# Designing a minibinder against a Paenibacillus leucine-rich repeat protein

The target is a leucine-rich repeat domain-containing protein from Paenibacillus, possibly a single domain of it.

Target sequence: MDITHAFTDERFRQYVLEHFCNQRDHIQESDIQEVTSLQITSQDVRSLSGIEYFRDLEELDCGYNQITYVDLGRNDKLRILHCKENQILSLDLSSNTELERLDCSFNRLRQLDLSHNPKLIHLECHWNMLSQLDLDKQVQLEELGCSYNALFSLELHHNTLLKQLNCASNYLTSVDLTKCTD

Starting binder sequence: MRIKPNFYRSPRGVYVFANRPPSDEAEEYGEPGIVLLKPDEDADETIDEFARDLGLSDEEAEIIKEEFRKFLAQ

Backbone model:
Amino acid sequence: MDITHAFTDERFRQYVLEHFCNQRDHIQESDIQEVTSLQITSQDVRSLSGIEYFRDLEELDCGYNQITYVDLGRNDKLRILHCKENQILSLDLSSNTELERLDCSFNRLRQLDLSHNPKLIHLECHWNMLSQLDLDKQVQLEELGCSYNALFSLELHHNTLLKQLNCASNYLTSVDLTKCTD
Amino acid sequence: MRIKPNFYRSPRGVYVFANRPPSDEAEEYGEPGIVLLKPDEDADETIDEFARDLGLSDEEAEIIKEEFRKFLAQ
């Protein structure tokens, strides 16, 4: 099935044509449906429309672009997401239940809902505008970077495996680490 | 000192992080300002706009510019 028109961003479309489409001038669903890893960094991309056809995608690095929104609702096998240094205003991760590593640093996030992401081991969300960060479900979390936000509190009661924490440059007065074994 | 900017060097330029000063309106309190100083743009003009959007004084904008120049010298 020809899906070329789903790729509305010229830079992303050309990248897919070059790397997956066997020198054709159009994108077929069969070209990309079994792709498990996609790295499209520093390409001046503004939209990942078409990413929904990467049904087997496990790793996505779209860092250093100009993305304001990304729809990952069809990428339910995603384990690693790097979207660092974009202009993302919101990030809906409710379908990405296998997510283990997230770096969404240097974006414009005011909230980050991780209630559907219990497998997270590594979270970096530095340099955003978060006023709260609920980590109650992230019981496997080992590394947390949330510096340079607007957090007034950070509750780590359930993050007992946490080994590394950087929460500098927020509005925190204290952080209780008594439940963290590390 | 009320303003202490922070800088991060990126392949795309230098990010600046600065906290908004406290105000009586709670919705403005605590939201940080973040801006990217691109290498092909006038940094002083970008910092002036950034400071204005945060409600910072001209003196505070000059502090950010001075700290940026110190950061570049490292």

All structures and binding effects described here are predicted by computation, not measured in a laboratory.

## Step 1: R12→K + E31→D

Substituting R12→K + E31→D in the binder is predicted to impair binding. Loop residue R12 originally lies against target Y64 and hydrogen-bonds to the backbone of target N65 and E85, while binder E31 forms a salt bridge with target R110. Both charges are conserved, yet the variant cannot be placed reliably, suggesting that reach or shape matters at one or both sites. The starting design remains the parent sequence, the best so far.

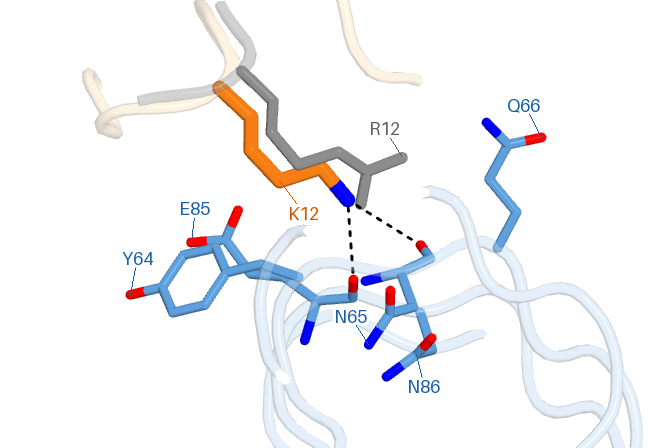
Binder R12→K near target Y64, N65 and E85, with the old side chain gray, the new one orange and target residues blue. In every panel, a dashed line is a polar contact in that particular model; the text goes by what most predictions agree on, which may be fewer bonds.

## Step 2: F7→H

F7→H is predicted to impair binding and is discarded. F7, on the binder's first strand, only grazes target W127, so its contacts do little to explain why the variant's position on the target becomes uncertain. The hydrophobic ring may instead support the binder's fold.

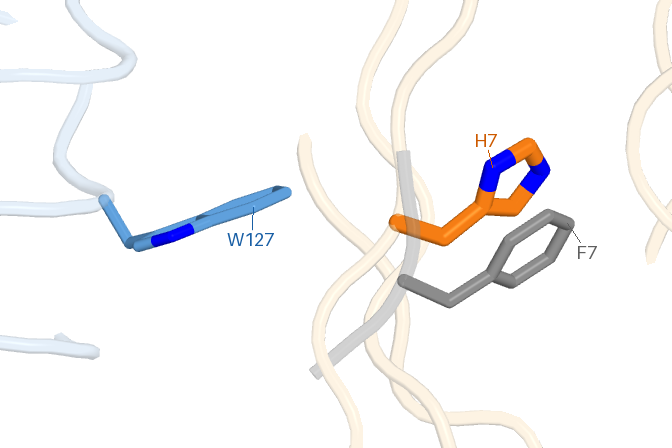
Binder F7→H beside target W127.

## Step 3: R12→D + F17→M + P32→G

With R12→D + F17→M + P32→G, the prediction is impaired binding, and the parent sequence stays. No dependable bound arrangement emerges. Aspartate brings negative charge to a loop near target E85, methionine replaces a second-strand ring resting on target W127, Y148 and N149, and glycine removes a rigid proline lying on target M129. Any of these could be responsible.

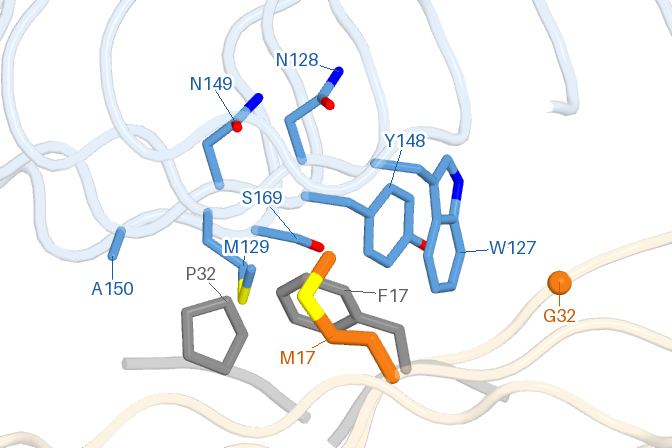
Binder F17→M + P32→G near target W127, M129, Y148 and N149.

## Step 4: F17→Q

On its own, F17→Q is predicted to improve binding. Glutamine gives up phenylalanine's packing on target N149, but still lies against target W127 and Y148 and adds a hydrogen bond to the Y148 backbone. This site appears to suit a side chain that can both pack and satisfy a main-chain polar group. Q17 enters the parent sequence.

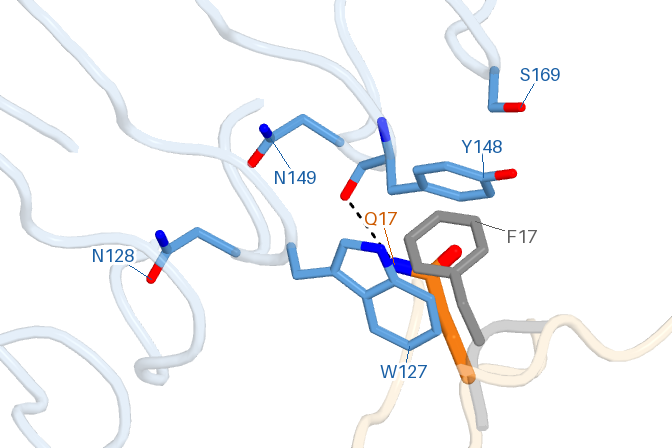
Binder F17→Q among target W127, Y148 and N149.

## Step 5: N19→D

N19→D is predicted to impair binding severely and is dropped. N19, on the second strand, hydrogen-bonds to target Y171, whereas the variant has no trustworthy placement. Aspartate is almost the same size, so the likely cause is its negative charge or the loss of the amide's hydrogen-bond donor.

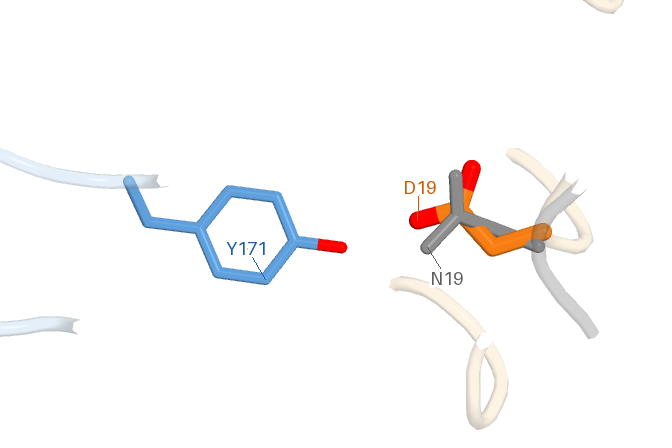
Binder N19→D near target Y171, with the variant overlaid on the earlier design's pose.

## Step 6: P11→L + P32→Y

Predicted binding is essentially unchanged by P11→L + P32→Y. Neither residue at binder loop position 11 makes lasting contact. Y32 keeps proline's packing on target M129, exchanges target A150 for N149, and hydrogen-bonds through its backbone to target R110. Binder R12 also gains a salt bridge with target E85. The added contacts bring no net advantage, and neither substitution is kept.

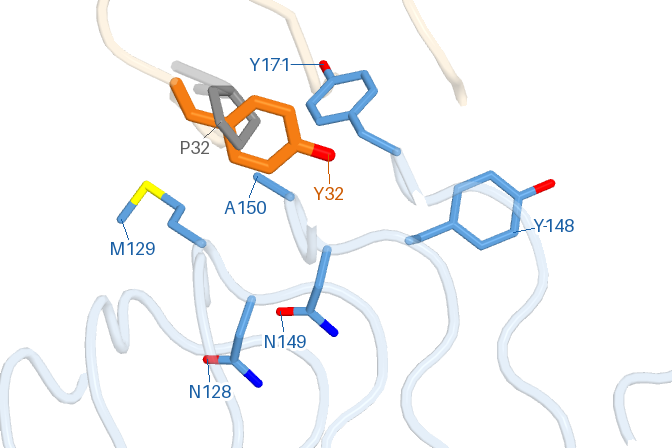
Binder P32→Y near target M129, N149 and A150.

## Step 7: R12→Y + E31→W + P32→H

The combination R12→Y + E31→W + P32→H is predicted to impair binding greatly. Three loop residues become aromatic, removing the arginine that bonds to the target backbone, the charge that pairs with target R110, and the proline against target M129 and A150. The complex cannot be modelled with confidence, and the effects cannot be separated. The parent sequence stands.

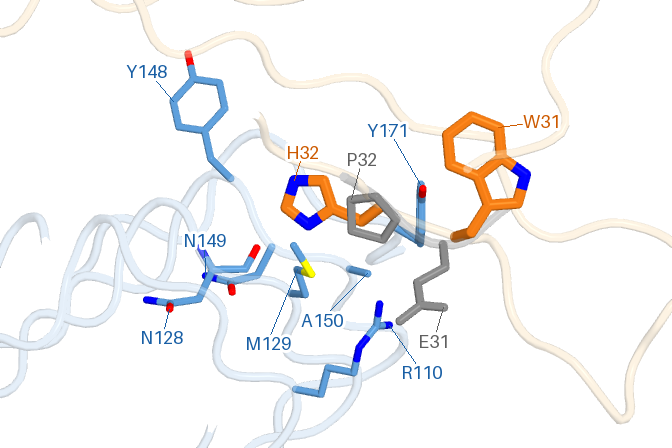
Binder E31→W + P32→H near target R110, M129 and A150.

## Step 8: Y8→H + Y15→H

Together, Y8→H + Y15→H are predicted to improve binding. On the binder's first and second strands, both histidines preserve the tyrosines' packing against target F106 and W127, and H15 still touches and hydrogen-bonds to target E85. Binder Q17 gains a hydrogen bond to the backbone of target N128. Smaller rings may let the strands settle more snugly, though neither substitution can be credited alone. Both are carried forward.

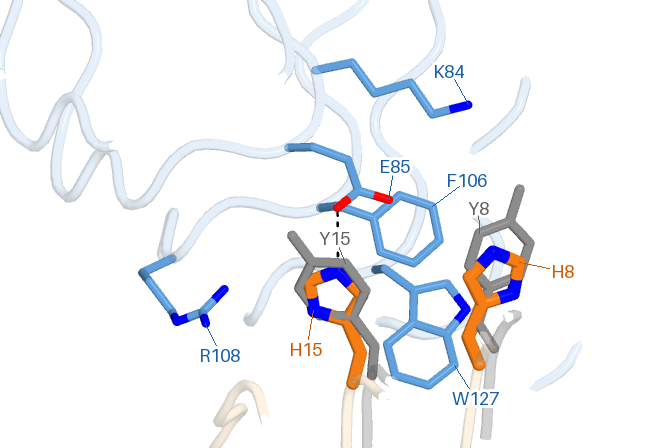
Binder Y8→H + Y15→H beside target E85, F106 and W127.

## Step 9: F7→E

A large impairment of binding is predicted for F7→E, which is not kept. As with histidine, the bound arrangement becomes uncertain, although F7 only brushes target W127. A polar ring and an acid both fare poorly here, consistent with a structural need for a hydrophobic side chain.

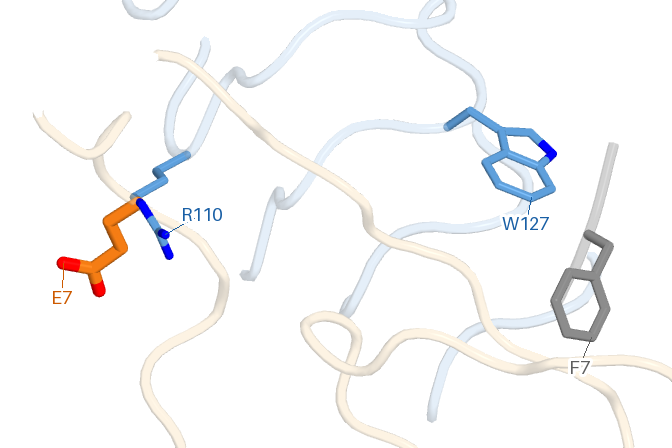
Binder F7→E near target R110 and W127, with the variant overlaid on the earlier design's pose.

## Step 10: H8→D + L36→F

H8→D + L36→F is predicted to impair binding sharply. D8 still touches target F106 and W127, but trades a ring for a negative charge close to target E85. On the third strand, L36 skims target R108, while F36 makes no persistent contact. Charge repulsion is a plausible cause, though the bulkier F36 may contribute. Both substitutions are discarded.

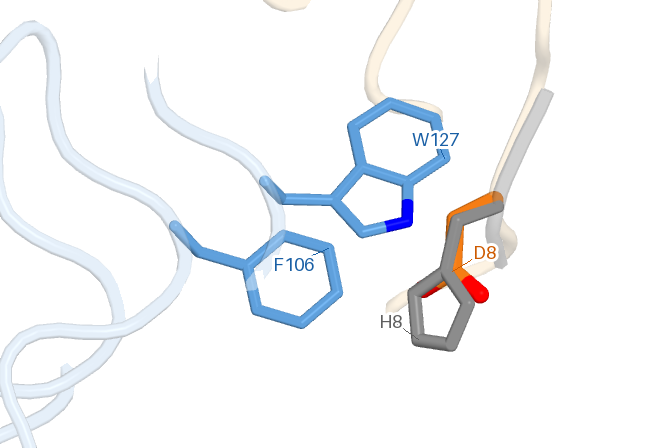
Binder H8→D against target F106 and W127.

## Step 11: V35→W

For V35→W, the prediction is strongly impaired binding, so valine stays. Either residue at this third-strand position makes only marginal contact with target R108, and binder P22 gains packing on target F152. The contacts do not explain the loss, but the large indole may crowd the binder's own structure.

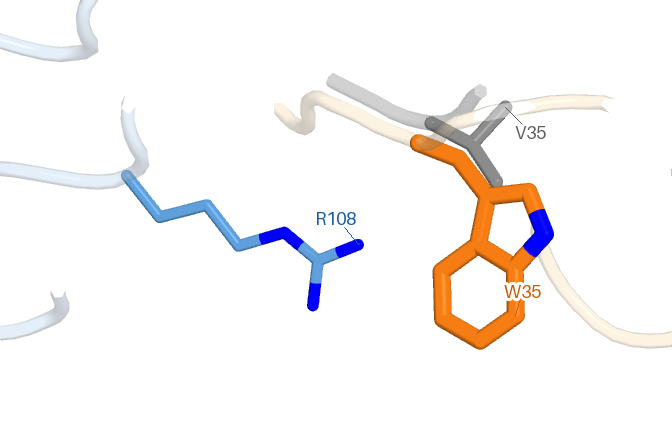
Binder V35→W near target R108.

## Step 12: R12→G + E31→A

Trimming two side chains with R12→G + E31→A is predicted to impair binding. G12 loses arginine's packing on target Y64 and its bonds to the backbone of target N65 and E85. A31 cannot form the salt bridge and scarcely reaches target R110. New packing of binder Y29 on target F152 apparently does not compensate, and the parent sequence is retained.

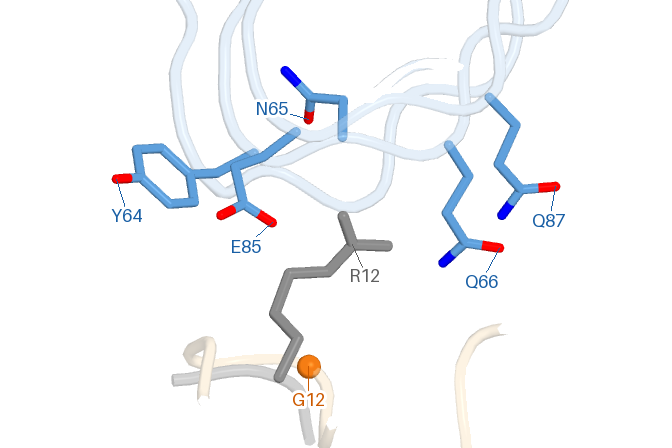
Binder R12→G near target Y64, N65 and E85.

## Step 13: R12→Q + N19→Q + P21→V

The substitutions R12→Q + N19→Q + P21→V are predicted to improve binding. Q12 keeps the packing on target Y64 and hydrogen-bonds to both the backbone and side chain of target E85, though no longer to N65. The longer Q19 keeps its hydrogen bond to target Y171 and now packs against it too. So does V21, on the same strand, where proline had no stable contact.

Elsewhere, binder Y29 meets target F152, and binder P32 leaves target A150 while gaining a backbone hydrogen bond to target R110. Fuller coverage of Y171 may help, but no substitution is isolated. All three join the parent sequence, showing that position 12 can do without a positive charge.

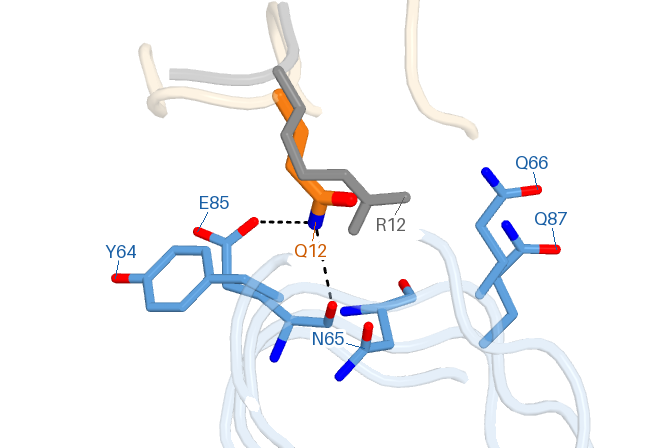
Binder R12→Q near target Y64, N65 and E85.

## Step 14: P11→V

P11→V is predicted to leave binding about the same and is not adopted. Binder P11 now rests on target Y64, and valine does likewise. Neighboring Q12 swaps its hydrogen bonds with target E85 for one to the backbone of target N65, apparently an even trade.

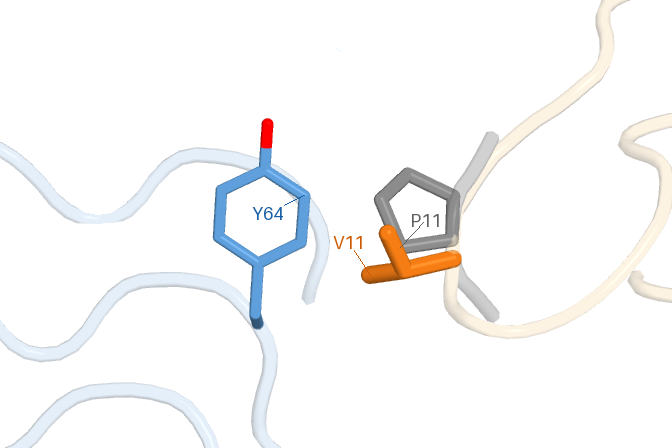
Binder P11→V beside target Y64.

## Step 15: N6→D

No appreciable change in binding is predicted for N6→D, and N6 stays. Both side chains, on the first strand, pack against target W127 and Y148. Their similar shape may matter more than charge here, unlike the same exchange at binder position 19.

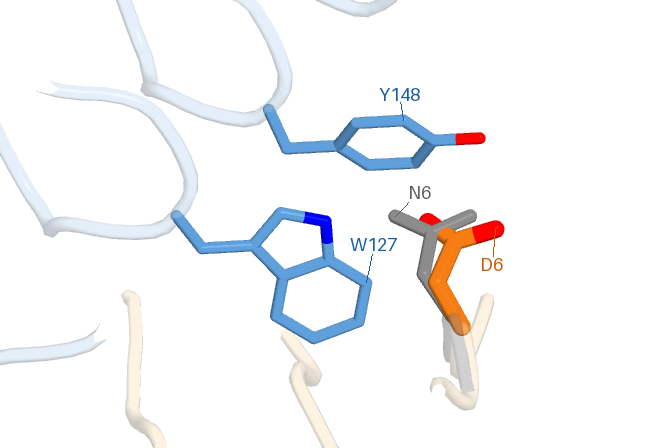
Binder N6→D beside target W127 and Y148.

## Step 16: P5→A + P11→V + A26→N

P5→A + P11→V + A26→N is predicted to improve binding and becomes the parent sequence. V11 replaces proline against target Y64, and binder Q12 again switches from target E85 to the N65 backbone. Because P11→V alone was neutral, the gain probably involves first-strand position 5 or loop position 26. Neither holds a lasting target contact before or after, so any benefit may come through the binder's conformation.

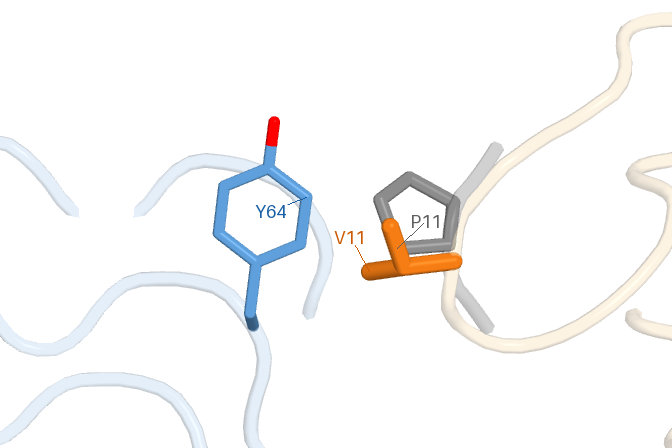
Binder P11→V against target Y64.

## Step 17: H8→L + Q17→W

With H8→L + Q17→W, binding is predicted to be greatly impaired. L8 still packs on target F106 and W127, but lacks a polar ring. W17 keeps glutamine's contact with W127 and its bond to the target N128 backbone, but loses the one to the Y148 backbone.

Binder Q12 returns from target N65 to E85, and binder K38 loses both a hydrogen bond to target Q66 and an unfavorable approach to target R46. The missing Y148 bond or tryptophan's bulk could explain the result, but L8 may share responsibility. Neither is kept.

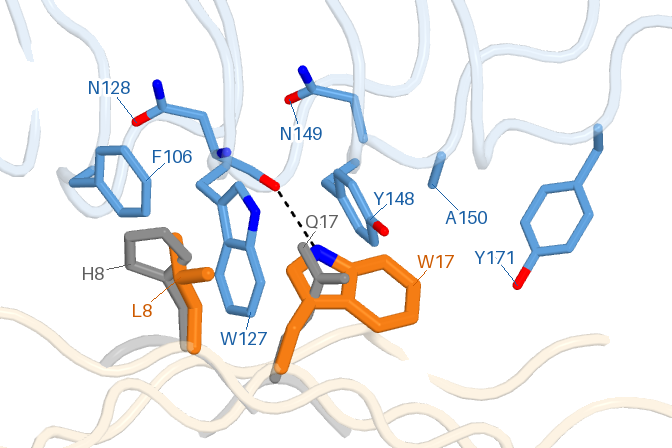
Binder H8→L + Q17→W near target F106, W127, N128 and Y148.

## The best design

The parent sequence from step 16 is the best overall. It has a confidently modelled interface and is predicted to bind far better than the starting design.

Final binder sequence: MRIKANFHRSVQGVHVQAQRVPSDENEEYGEPGIVLLKPDEDADETIDEFARDLGLSDEEAEIIKEEFRKFLAQ

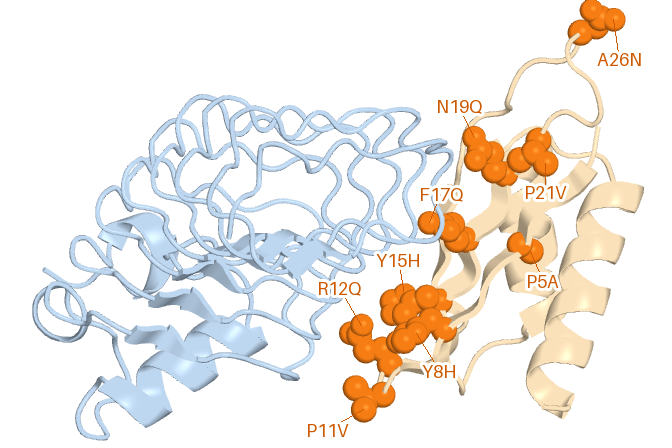
The final complex, with the target pale blue, the binder pale orange and side chains that differ from the start as orange spheres.

## What this target wants from a binder

The predictions favor binder strands that cover the target's aromatic loop residues with moderately sized side chains able to hydrogen-bond. Histidines at binder positions 8 and 15, favored as a pair, lie on target F106 and W127, with H15 and S10 bonding to target E85. Glutamine at 17 packs on W127 and reaches the backbone of target N128 and Y148, while position 6 accepts asparagine or aspartate against W127 and Y148. Position 19 favors a neutral amide at target Y171, which binder K4 and Y29 also cover.

In the binder's loops, proline or valine at 11 and a long polar residue at 12, glutamine in the best design, meet target Y64. Binder E31 pairs with target R110, and P32 and third-strand I34 pack on target M129. Every variant that replaces E31 fares worse, although it is never changed alone.

The predictions argue against aspartate at binder position 19, polar replacements for F7 and a bulky residue at 35. With less certainty, since these come only in combinations, they also disfavor aspartate or leucine at 8, tryptophan at 17, and lysine, aspartate, tyrosine or glycine at 12.